Student: The target is an immunity protein 30 domain-containing protein from Planctomycetota, or possibly one domain of it: MEAATISKLKKELALMNQAELMDAILRLARFKRDNKELLTYLLFMSHDEQAYADYLCEQIDGFYAETPTPPKKTIQKMLRWTNKCLRYSGNKETEVQVRIHFCRVLANSRVRINQSRVIENLFHNQINKIETLIEKLHEDLRFDFRQQLASL

The starting design is a 78-residue minibinder: SIVATQVGSLRRYMGRRVDSYLAIGMPEAELEKRLASIMGRFHDQAAKYLDEEQLAEAAERFDAIFEEQMRIFRERSQ

Modelled complex:
């Protein structure tokens, strides 16, 4: 089956009433967990982006409370989860804040970053992403995030 | 409520910034400018989702948080 363009989908959606739109959205949510999670973000969390960032940071803290010295594969899973959640919001400030927190918790953990090439590369790649994103932010945000990054 | 959630978010965020600014010995005048900027950003974000009455309530509560944090900074920097 060939997918229609976003433009064509928009035109057809504009012809649907509220009940038809809700049914279509709910069918998408049931189709994949990621769709259900994105809808949850849009309905319940998107109006307070800072609360979303705080929630994600709290979840990252929780990973280490459960597994104080996580193995490589668990750290990679934690990062995949984090990347997925950051995609739901698409907000640069949220992304920088959460990635800095991910790196800080990892760096302050019992994990020996320099004793695993995989984890060392993962950490370095996160630092690079943070640096690139910071440069796209307003000056006040750049000052605060550079300070937070430097303290890692 | 949406208003209460955003007020809580600002209080937590601003509190963390004040702690960080205290640790580096930031002058009060510069800190005040940065907290005002933070409050302005929260206000602009709230305006996207709140109606006029809700936004007025949020702005009042944001101002109260700003003054509270300035007071905390002054006390802790003595």
């Amino acid at each position: 089956m060939e997918a229609a363009t976003i433009s064509k989908l928009k035109k057809e959606l504009a012809l649907m009433n509220q009940a038809e739109l809700m049914d279509a959205i709910l069918r998408l949510a049931r189709f994949k967990r990621d769709n259900k999670e994105l809808l949850t973000y849009l309905l319940f969390m998107s109006h307070d982006e800072q609360a979303y960032a705080d929630y994600l940071c709290e979840q990252i803290d929780g990973f280490y409370a459960e597994t104080p010295t996580p193995p490589k594969k668990t750290i990679q899973k934690m990062l995949r989860w984090t990347n997925k959640c950051l995609r739901y919001s698409g907000n640069k400030e949220t992304e920088v804040q959460v990635r800095i927190h991910f790196c800080r918790v990892l760096a302050n953990s019992r994990v020996r970053i320099n004793q695993s090439r995989v984890i060392e590369n993962l950490f370095h790649n996160q630092i690079n992403k943070i640096e690139t994103l910071i440069e796209k932010l307003h000056e006040d945000l750049r000052f605060d995030f550079r300070q937070q990054l430097a303290s890692l | 409520s949406i208003v209460a959630t955003q007020v809580g978010s600002l209080r937590r965020y601003m509190g963390r910034r004040v702690d960080s600014y205290l640790a580096i010995g930031m002058p009060e005048a510069e800190l005040e400018k940065r907290l005002a900027s933070i409050m302005g950003r929260f206000h602009d974000q709230a305006a996207k989702y709140l109606d006029e009455e809700q936004l007025a309530e949020a702005a009042e509560r944001f101002d109260a948080i700003f003054e509270e944090q300035m007071r905390i900074f002054r006390e802790r920097s003595q």

Where do they meet?

Tutor: The binder's first two helices cover the target loop from Ser46 to Asp48, nearby Gln50 and Asp54, and a helical stretch from Asp140 to Gln148. The site is rich in aspartates. All structures and outcomes here are computed rather than measured, so real binding may differ.

Student: What does the first round give, with phenylalanine in place of the binder's Tyr49?

Tutor: Computed binding goes down. Tyr49, on helix 2, rests against target His47 and hydrogen-bonds to the backbone of Ser46. Phenylalanine lacks the hydroxyl for that bond, but the variant cannot be placed reliably, so the cause is uncertain. The start remains our baseline, the best design so far.

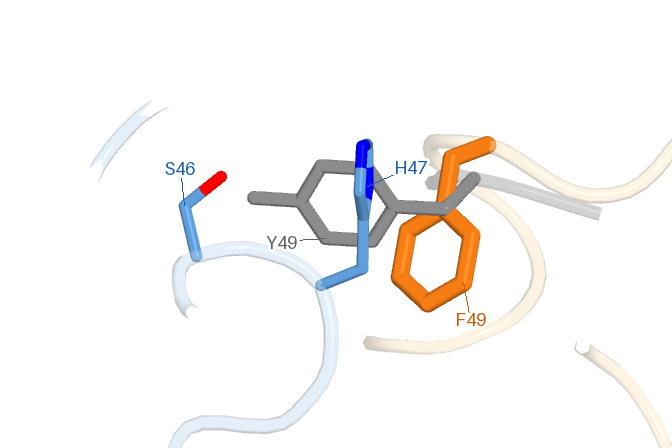
Phenylalanine (orange) in place of Tyr49 (gray), with target Ser46 and His47 (blue). The close-ups each come from a single predicted structure, whose polar contacts are dashed; some don't hold up in repeat predictions, and the text doesn't count them.

Student: And arginine in place of Lys33?

Tutor: That is a better predicted binder and becomes the baseline. On helix 2, lysine makes no lasting contact, whereas arginine forms a salt bridge with target Asp140. Both are positive, so arginine's reach and broad guanidinium group probably make the difference.

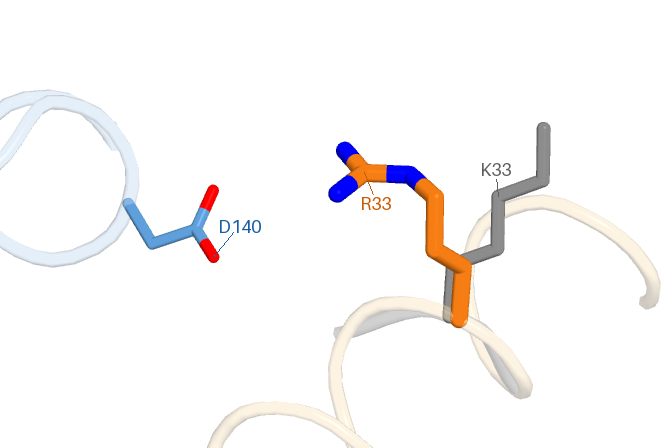
Arginine in place of Lys33, with target Asp140.

Student: What about aspartate in place of both Ser9 and Tyr49, with phenylalanine in place of Arg17?

Tutor: The modelled interface deteriorates sharply, with no trustworthy placement. In the baseline, Ser9 hydrogen-bonds to target Asp48, Tyr49 meets the same loop, and Arg17 grazes target Asp144 and Gln148. A more negative binder may be repelled by this acidic site, though no single substitution can be blamed.

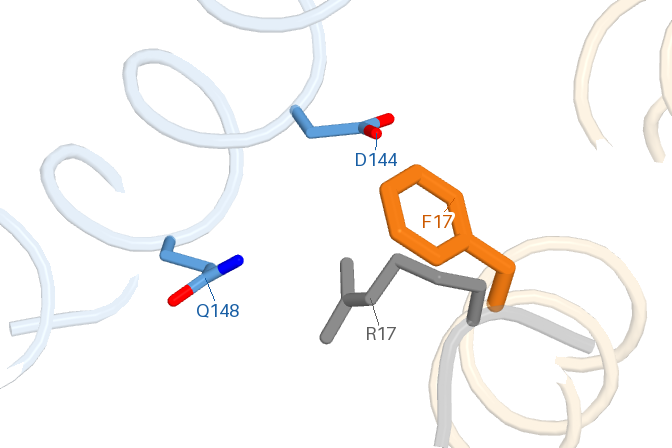
Phenylalanine in place of Arg17, overlaid on the baseline pose, with target Asp144 and Gln148.

Student: How does phenylalanine in place of Tyr49 fare with Arg33 present?

Tutor: It again underperforms in silico. The ring still lies against target His47, but the bond to the Ser46 backbone is gone. That is the visible difference, though not necessarily the cause.

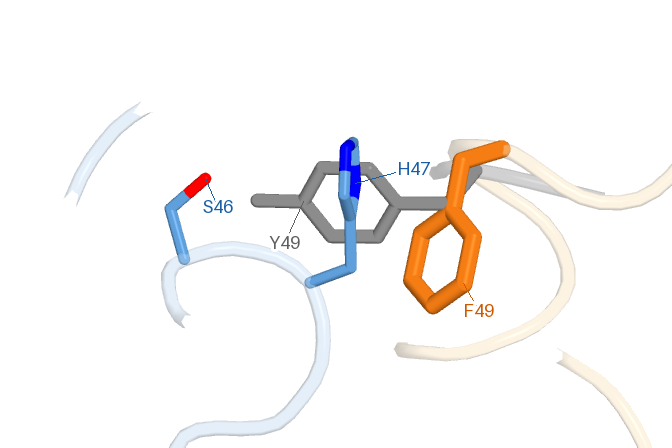
Phenylalanine in place of Tyr49, with target Ser46 and His47.

Student: What happens with glutamate in place of both Arg17 and Tyr21, and histidine in place of Gln45?

Tutor: Computed binding goes down steeply, and the binder's position becomes uncertain. Tyr21, on helix 1, normally hydrogen-bonds to target Asp144, with Arg17 close by, while Gln45 only skims target His47 to Glu49. Two glutamates near Asp144 would plausibly repel it, but the three effects cannot be separated.

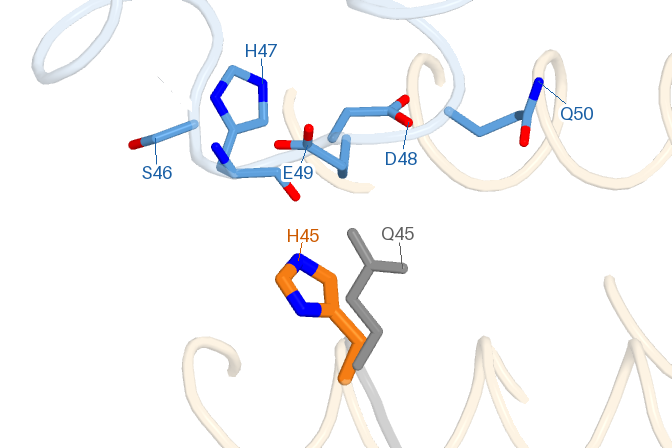
Histidine in place of Gln45, overlaid on the baseline pose, with target Ser46 to Gln50.

Student: And tyrosine in place of Phe42?

Tutor: This is predicted to diminish binding. Either ring on helix 2 sits against target Gln50, so the contacts do not explain why the added hydroxyl is unfavorable.

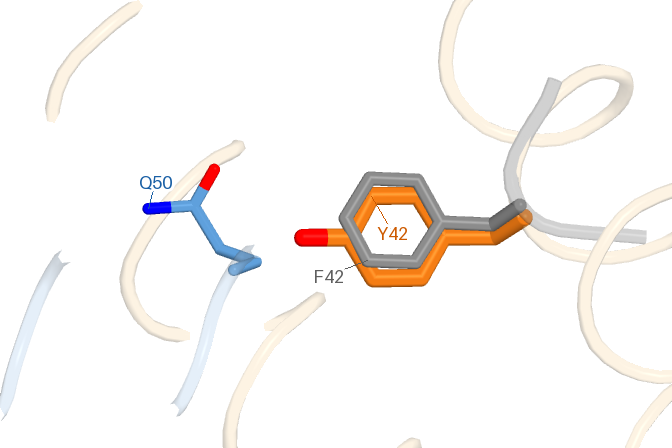
Tyrosine in place of Phe42, with target Gln50.

Student: What does histidine in place of Thr5 do?

Tutor: Computed binding is about unchanged. Threonine, early in helix 1, leans on target Asp48, while the bulkier histidine only brushes it. Loosening that contact seems to cost little, and the baseline keeps threonine.

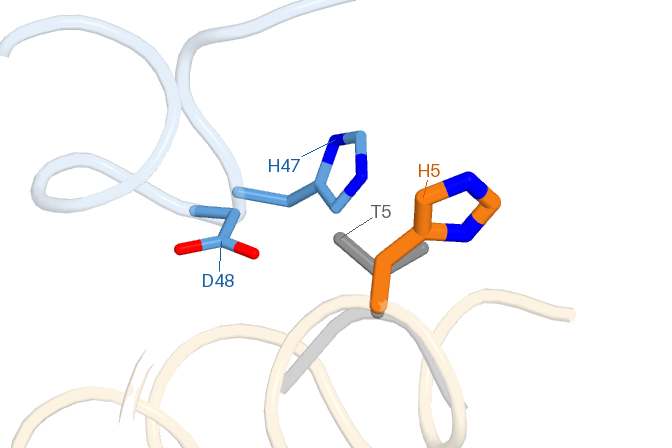
Histidine in place of Thr5, with target His47 and Asp48.

Student: How about glycine in place of Tyr49?

Tutor: It roughly matches the baseline in silico and is not carried forward. Glycine gives up the contacts with target Ser46 and His47, so the hydrogen bond appears dispensable. Its loss alone therefore cannot account for the phenylalanine results, which remain unexplained.

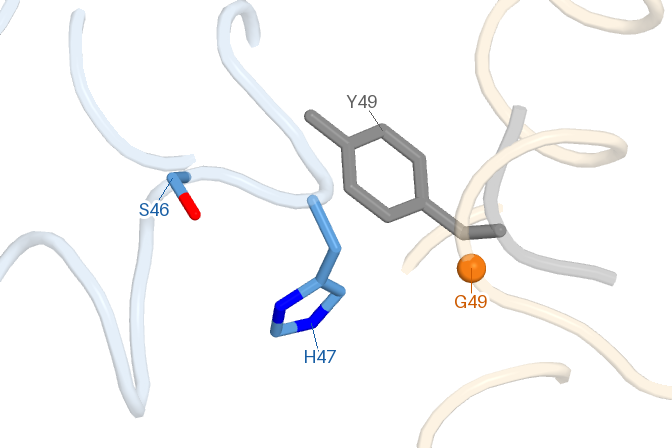
Glycine in place of Tyr49, with target Ser46 and His47.

Student: And serine in place of Thr5?

Tutor: The modelled interface improves greatly. Serine hydrogen-bonds to target Asp48, which threonine merely touches. Binder Gln6 also gains a backbone hydrogen bond with Asp48, and Tyr49 settles against target Ser46. Perhaps shedding the methyl group lets the hydroxyl find a bonding geometry that neither threonine nor histidine achieves. Ser5 joins Arg33 in the baseline.

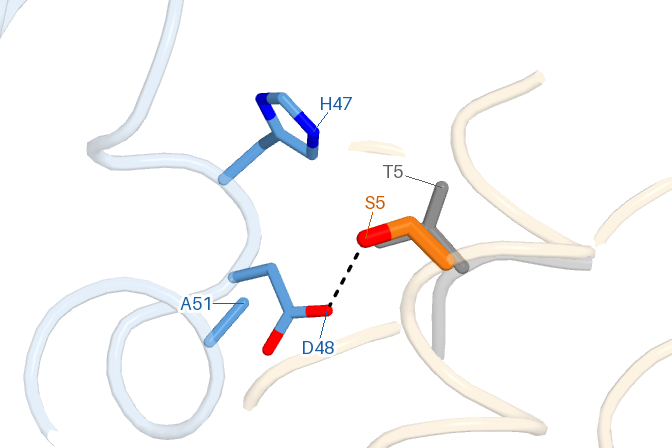
Serine in place of Thr5, with target His47, Asp48 and Ala51.

Student: What comes of valine in place of Arg34?

Tutor: That is a far poorer predicted binder. From helix 2, Arg34 forms a salt bridge with target Asp140 and lies against Phe143. Short, uncharged valine keeps neither contact, and the binder sits differently on the target, suggesting that this arginine helps set its orientation.

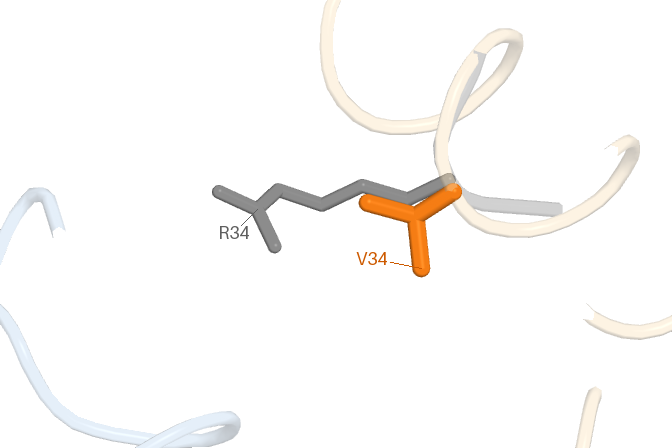
Valine in place of Arg34, with the earlier binder overlaid on the new pose and no target residue near enough to show.

Student: And asparagine in place of Gln6?

Tutor: Predicted binding holds about level. Although one carbon shorter, asparagine keeps the hydrogen bond to the backbone of target His47, the backbone bond with Asp48 and the packing against Asp48. Either amide seems to fit, and the baseline stays as it is.

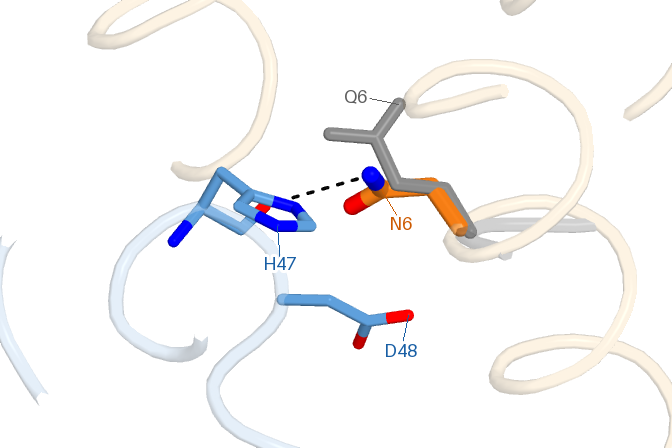
Asparagine in place of Gln6, with target His47 and Asp48.

Student: What about phenylalanine in place of Arg33?

Tutor: Computed binding goes down. The salt bridge to target Asp140 disappears, and the ring finds no lasting partner. Elsewhere, binder Tyr49 stops resting against target Ser46. Together with the lysine result, this suggests that position 33 helps when its positive charge actually reaches the aspartate.

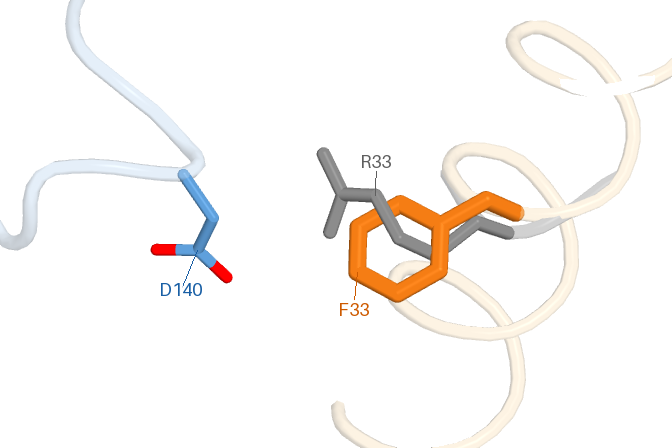
Phenylalanine in place of Arg33, with target Asp140.

Student: How does a round go with asparagine in place of Gln6, aspartate in place of Ser20 and phenylalanine in place of Tyr49?

Tutor: The combination outperforms the baseline in silico, and all three substitutions are carried forward. Asn6 preserves glutamine's contacts. Position 20, on helix 1, stays peripheral, grazing target Gln148 instead of Gln147. Phe49 keeps target His47 but lets go of Ser46. Elsewhere, binder Ser5 gains packing against target Asp48, while Arg17 loses a salt bridge that it makes with target Asp144 in the preceding baseline.

These mixed changes do not clearly explain the gain. Asp20 is never tested alone, and Phe49 now has a different background, so no single substitution earns the credit.

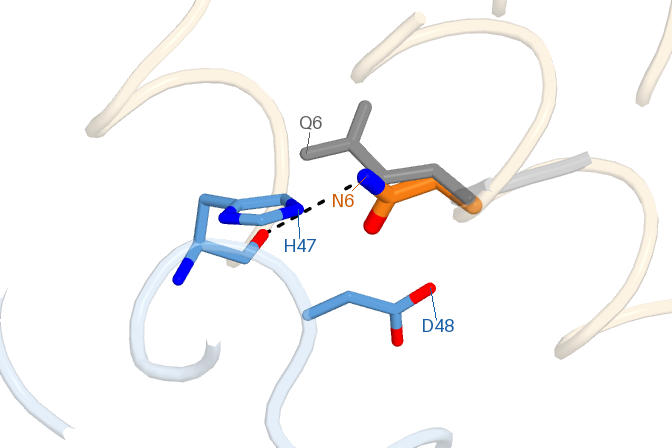
Asparagine in place of Gln6 in the combined variant, with target His47 and Asp48.

Student: And asparagine in place of Ser9, serine in place of Ile24 and histidine in place of Phe42?

Tutor: They are predicted to diminish binding severely, leaving no dependable arrangement. In the baseline, Ser9 bonds to target Asp48, both Ser9 and Phe42 touch target Gln50, and Ile24 lies on target Phe143. Crowding at the loop and lost hydrophobic packing could each contribute.

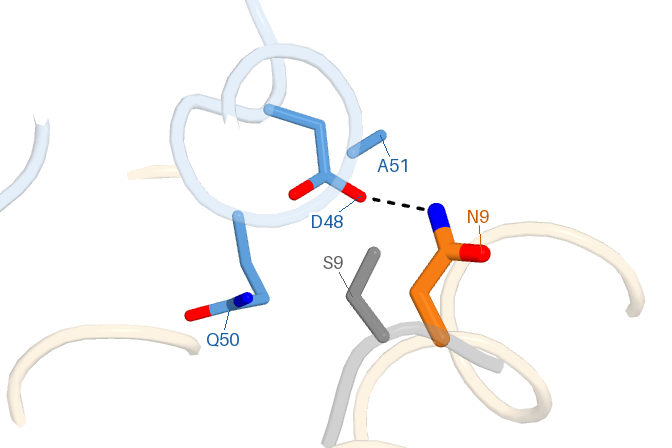
Asparagine in place of Ser9, with target Asp48, Gln50 and Ala51.

Student: What does glycine in place of Ala59 give?

Tutor: The modelled interface is much the same, and alanine stays. This position is on helix 3, where neither residue has a steady hold on the target. Glycine tends to destabilize helices, but no clear penalty shows here.

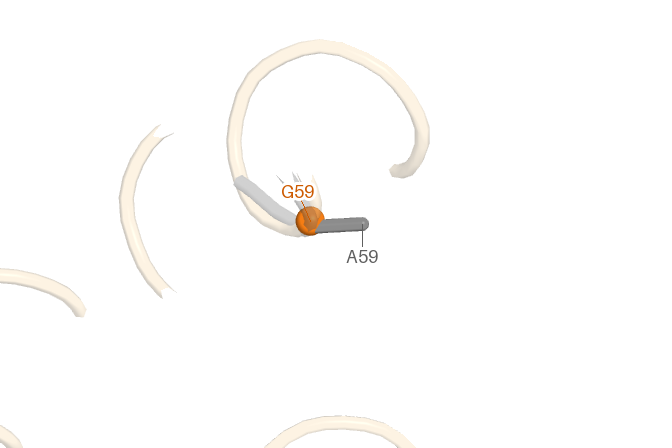
Glycine in place of Ala59, with no target residue near enough to show.

Student: How about phenylalanine in place of Ile2, methionine in place of Arg16 and alanine in place of Arg34?

Tutor: The variant underperforms heavily in silico and cannot be positioned with confidence. Baseline Ile2 rests on target His47, while Arg16 and Arg34 pair with target Asp54 and Asp140, respectively. Neutral replacements cannot form those salt bridges. Given the valine result, losing Arg34 is a likely contributor, though the other substitutions may matter too.

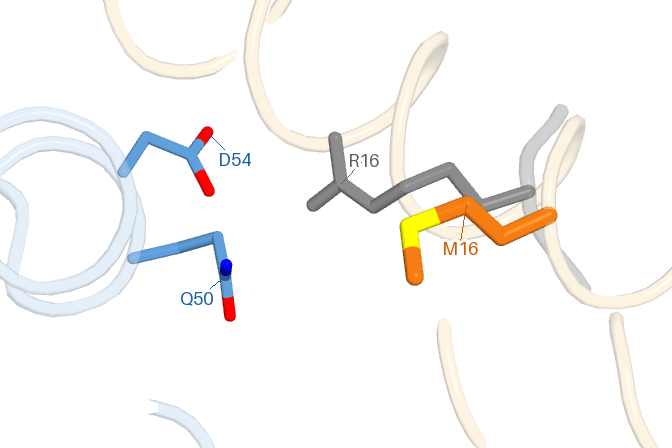
Methionine in place of Arg16, overlaid on the baseline pose, with target Gln50 and Asp54.

Student: And tyrosine in place of Asn6, asparagine in place of Tyr21 and histidine in place of Phe49?

Tutor: Computed binding drops a long way, and the new contacts cannot be read reliably. In the baseline, Asn6 bonds to target His47 and Asp48, Tyr21 bonds to target Asp144, and Phe49 touches target His47. Tyrosine may be too bulky beside the loop, and asparagine too short to reach Asp144, but neither effect is isolated.

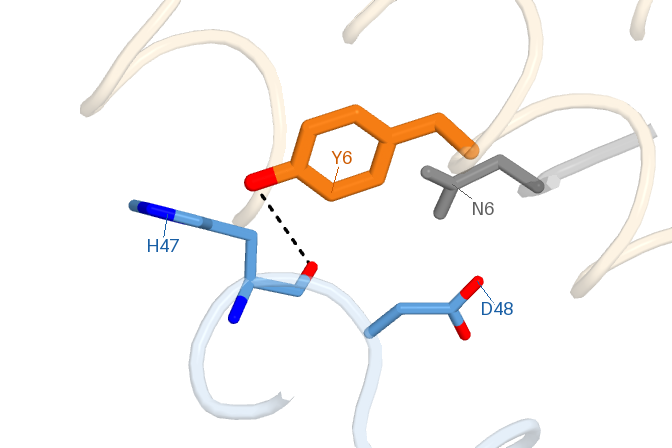
Tyrosine in place of Asn6, with target His47 and Asp48.

Student: Which design ranks highest overall?

Tutor: The one carrying Ser5, Asn6, Asp20, Arg33 and Phe49. It is a far better predicted binder than the start, with a confidently modelled interface: SIVASNVGSLRRYMGRRVDDYLAIGMPEAELERRLASIMGRFHDQAAKFLDEEQLAEAAERFDAIFEEQMRIFRERSQ

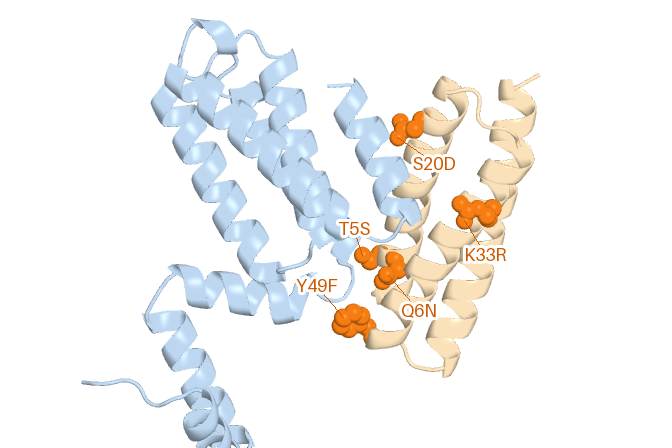
The whole complex, with the target pale blue, the binder pale orange and side chains that differ from the start as orange spheres.

Student: So what does this target want from a binder?

Tutor: At the target's His47 and Asp48, the predictions favor compact hydrogen-bonding residues: serine at binder positions 5 and 9, and either amide at 6. They favor arginines facing the aspartates, with 33 and 34 at target Asp140, and 12 and 16 at target Asp54. Binder Tyr13, Tyr21 and Ser37 add hydrogen bonds, while Ile24 and Met26 cover target Phe143, and position 42 prefers phenylalanine to tyrosine beside target Gln50. The evidence is firmest at 5, 33, 34 and 42, where single substitutions shift the outcome, and it is mixed at 49.

The predictions argue against removing the bridging arginines or disturbing several established contacts at once. Acidic residues facing the target's aspartates also look unfavorable, although that rests on combined substitutions, and Asp20 is tolerated at the edge.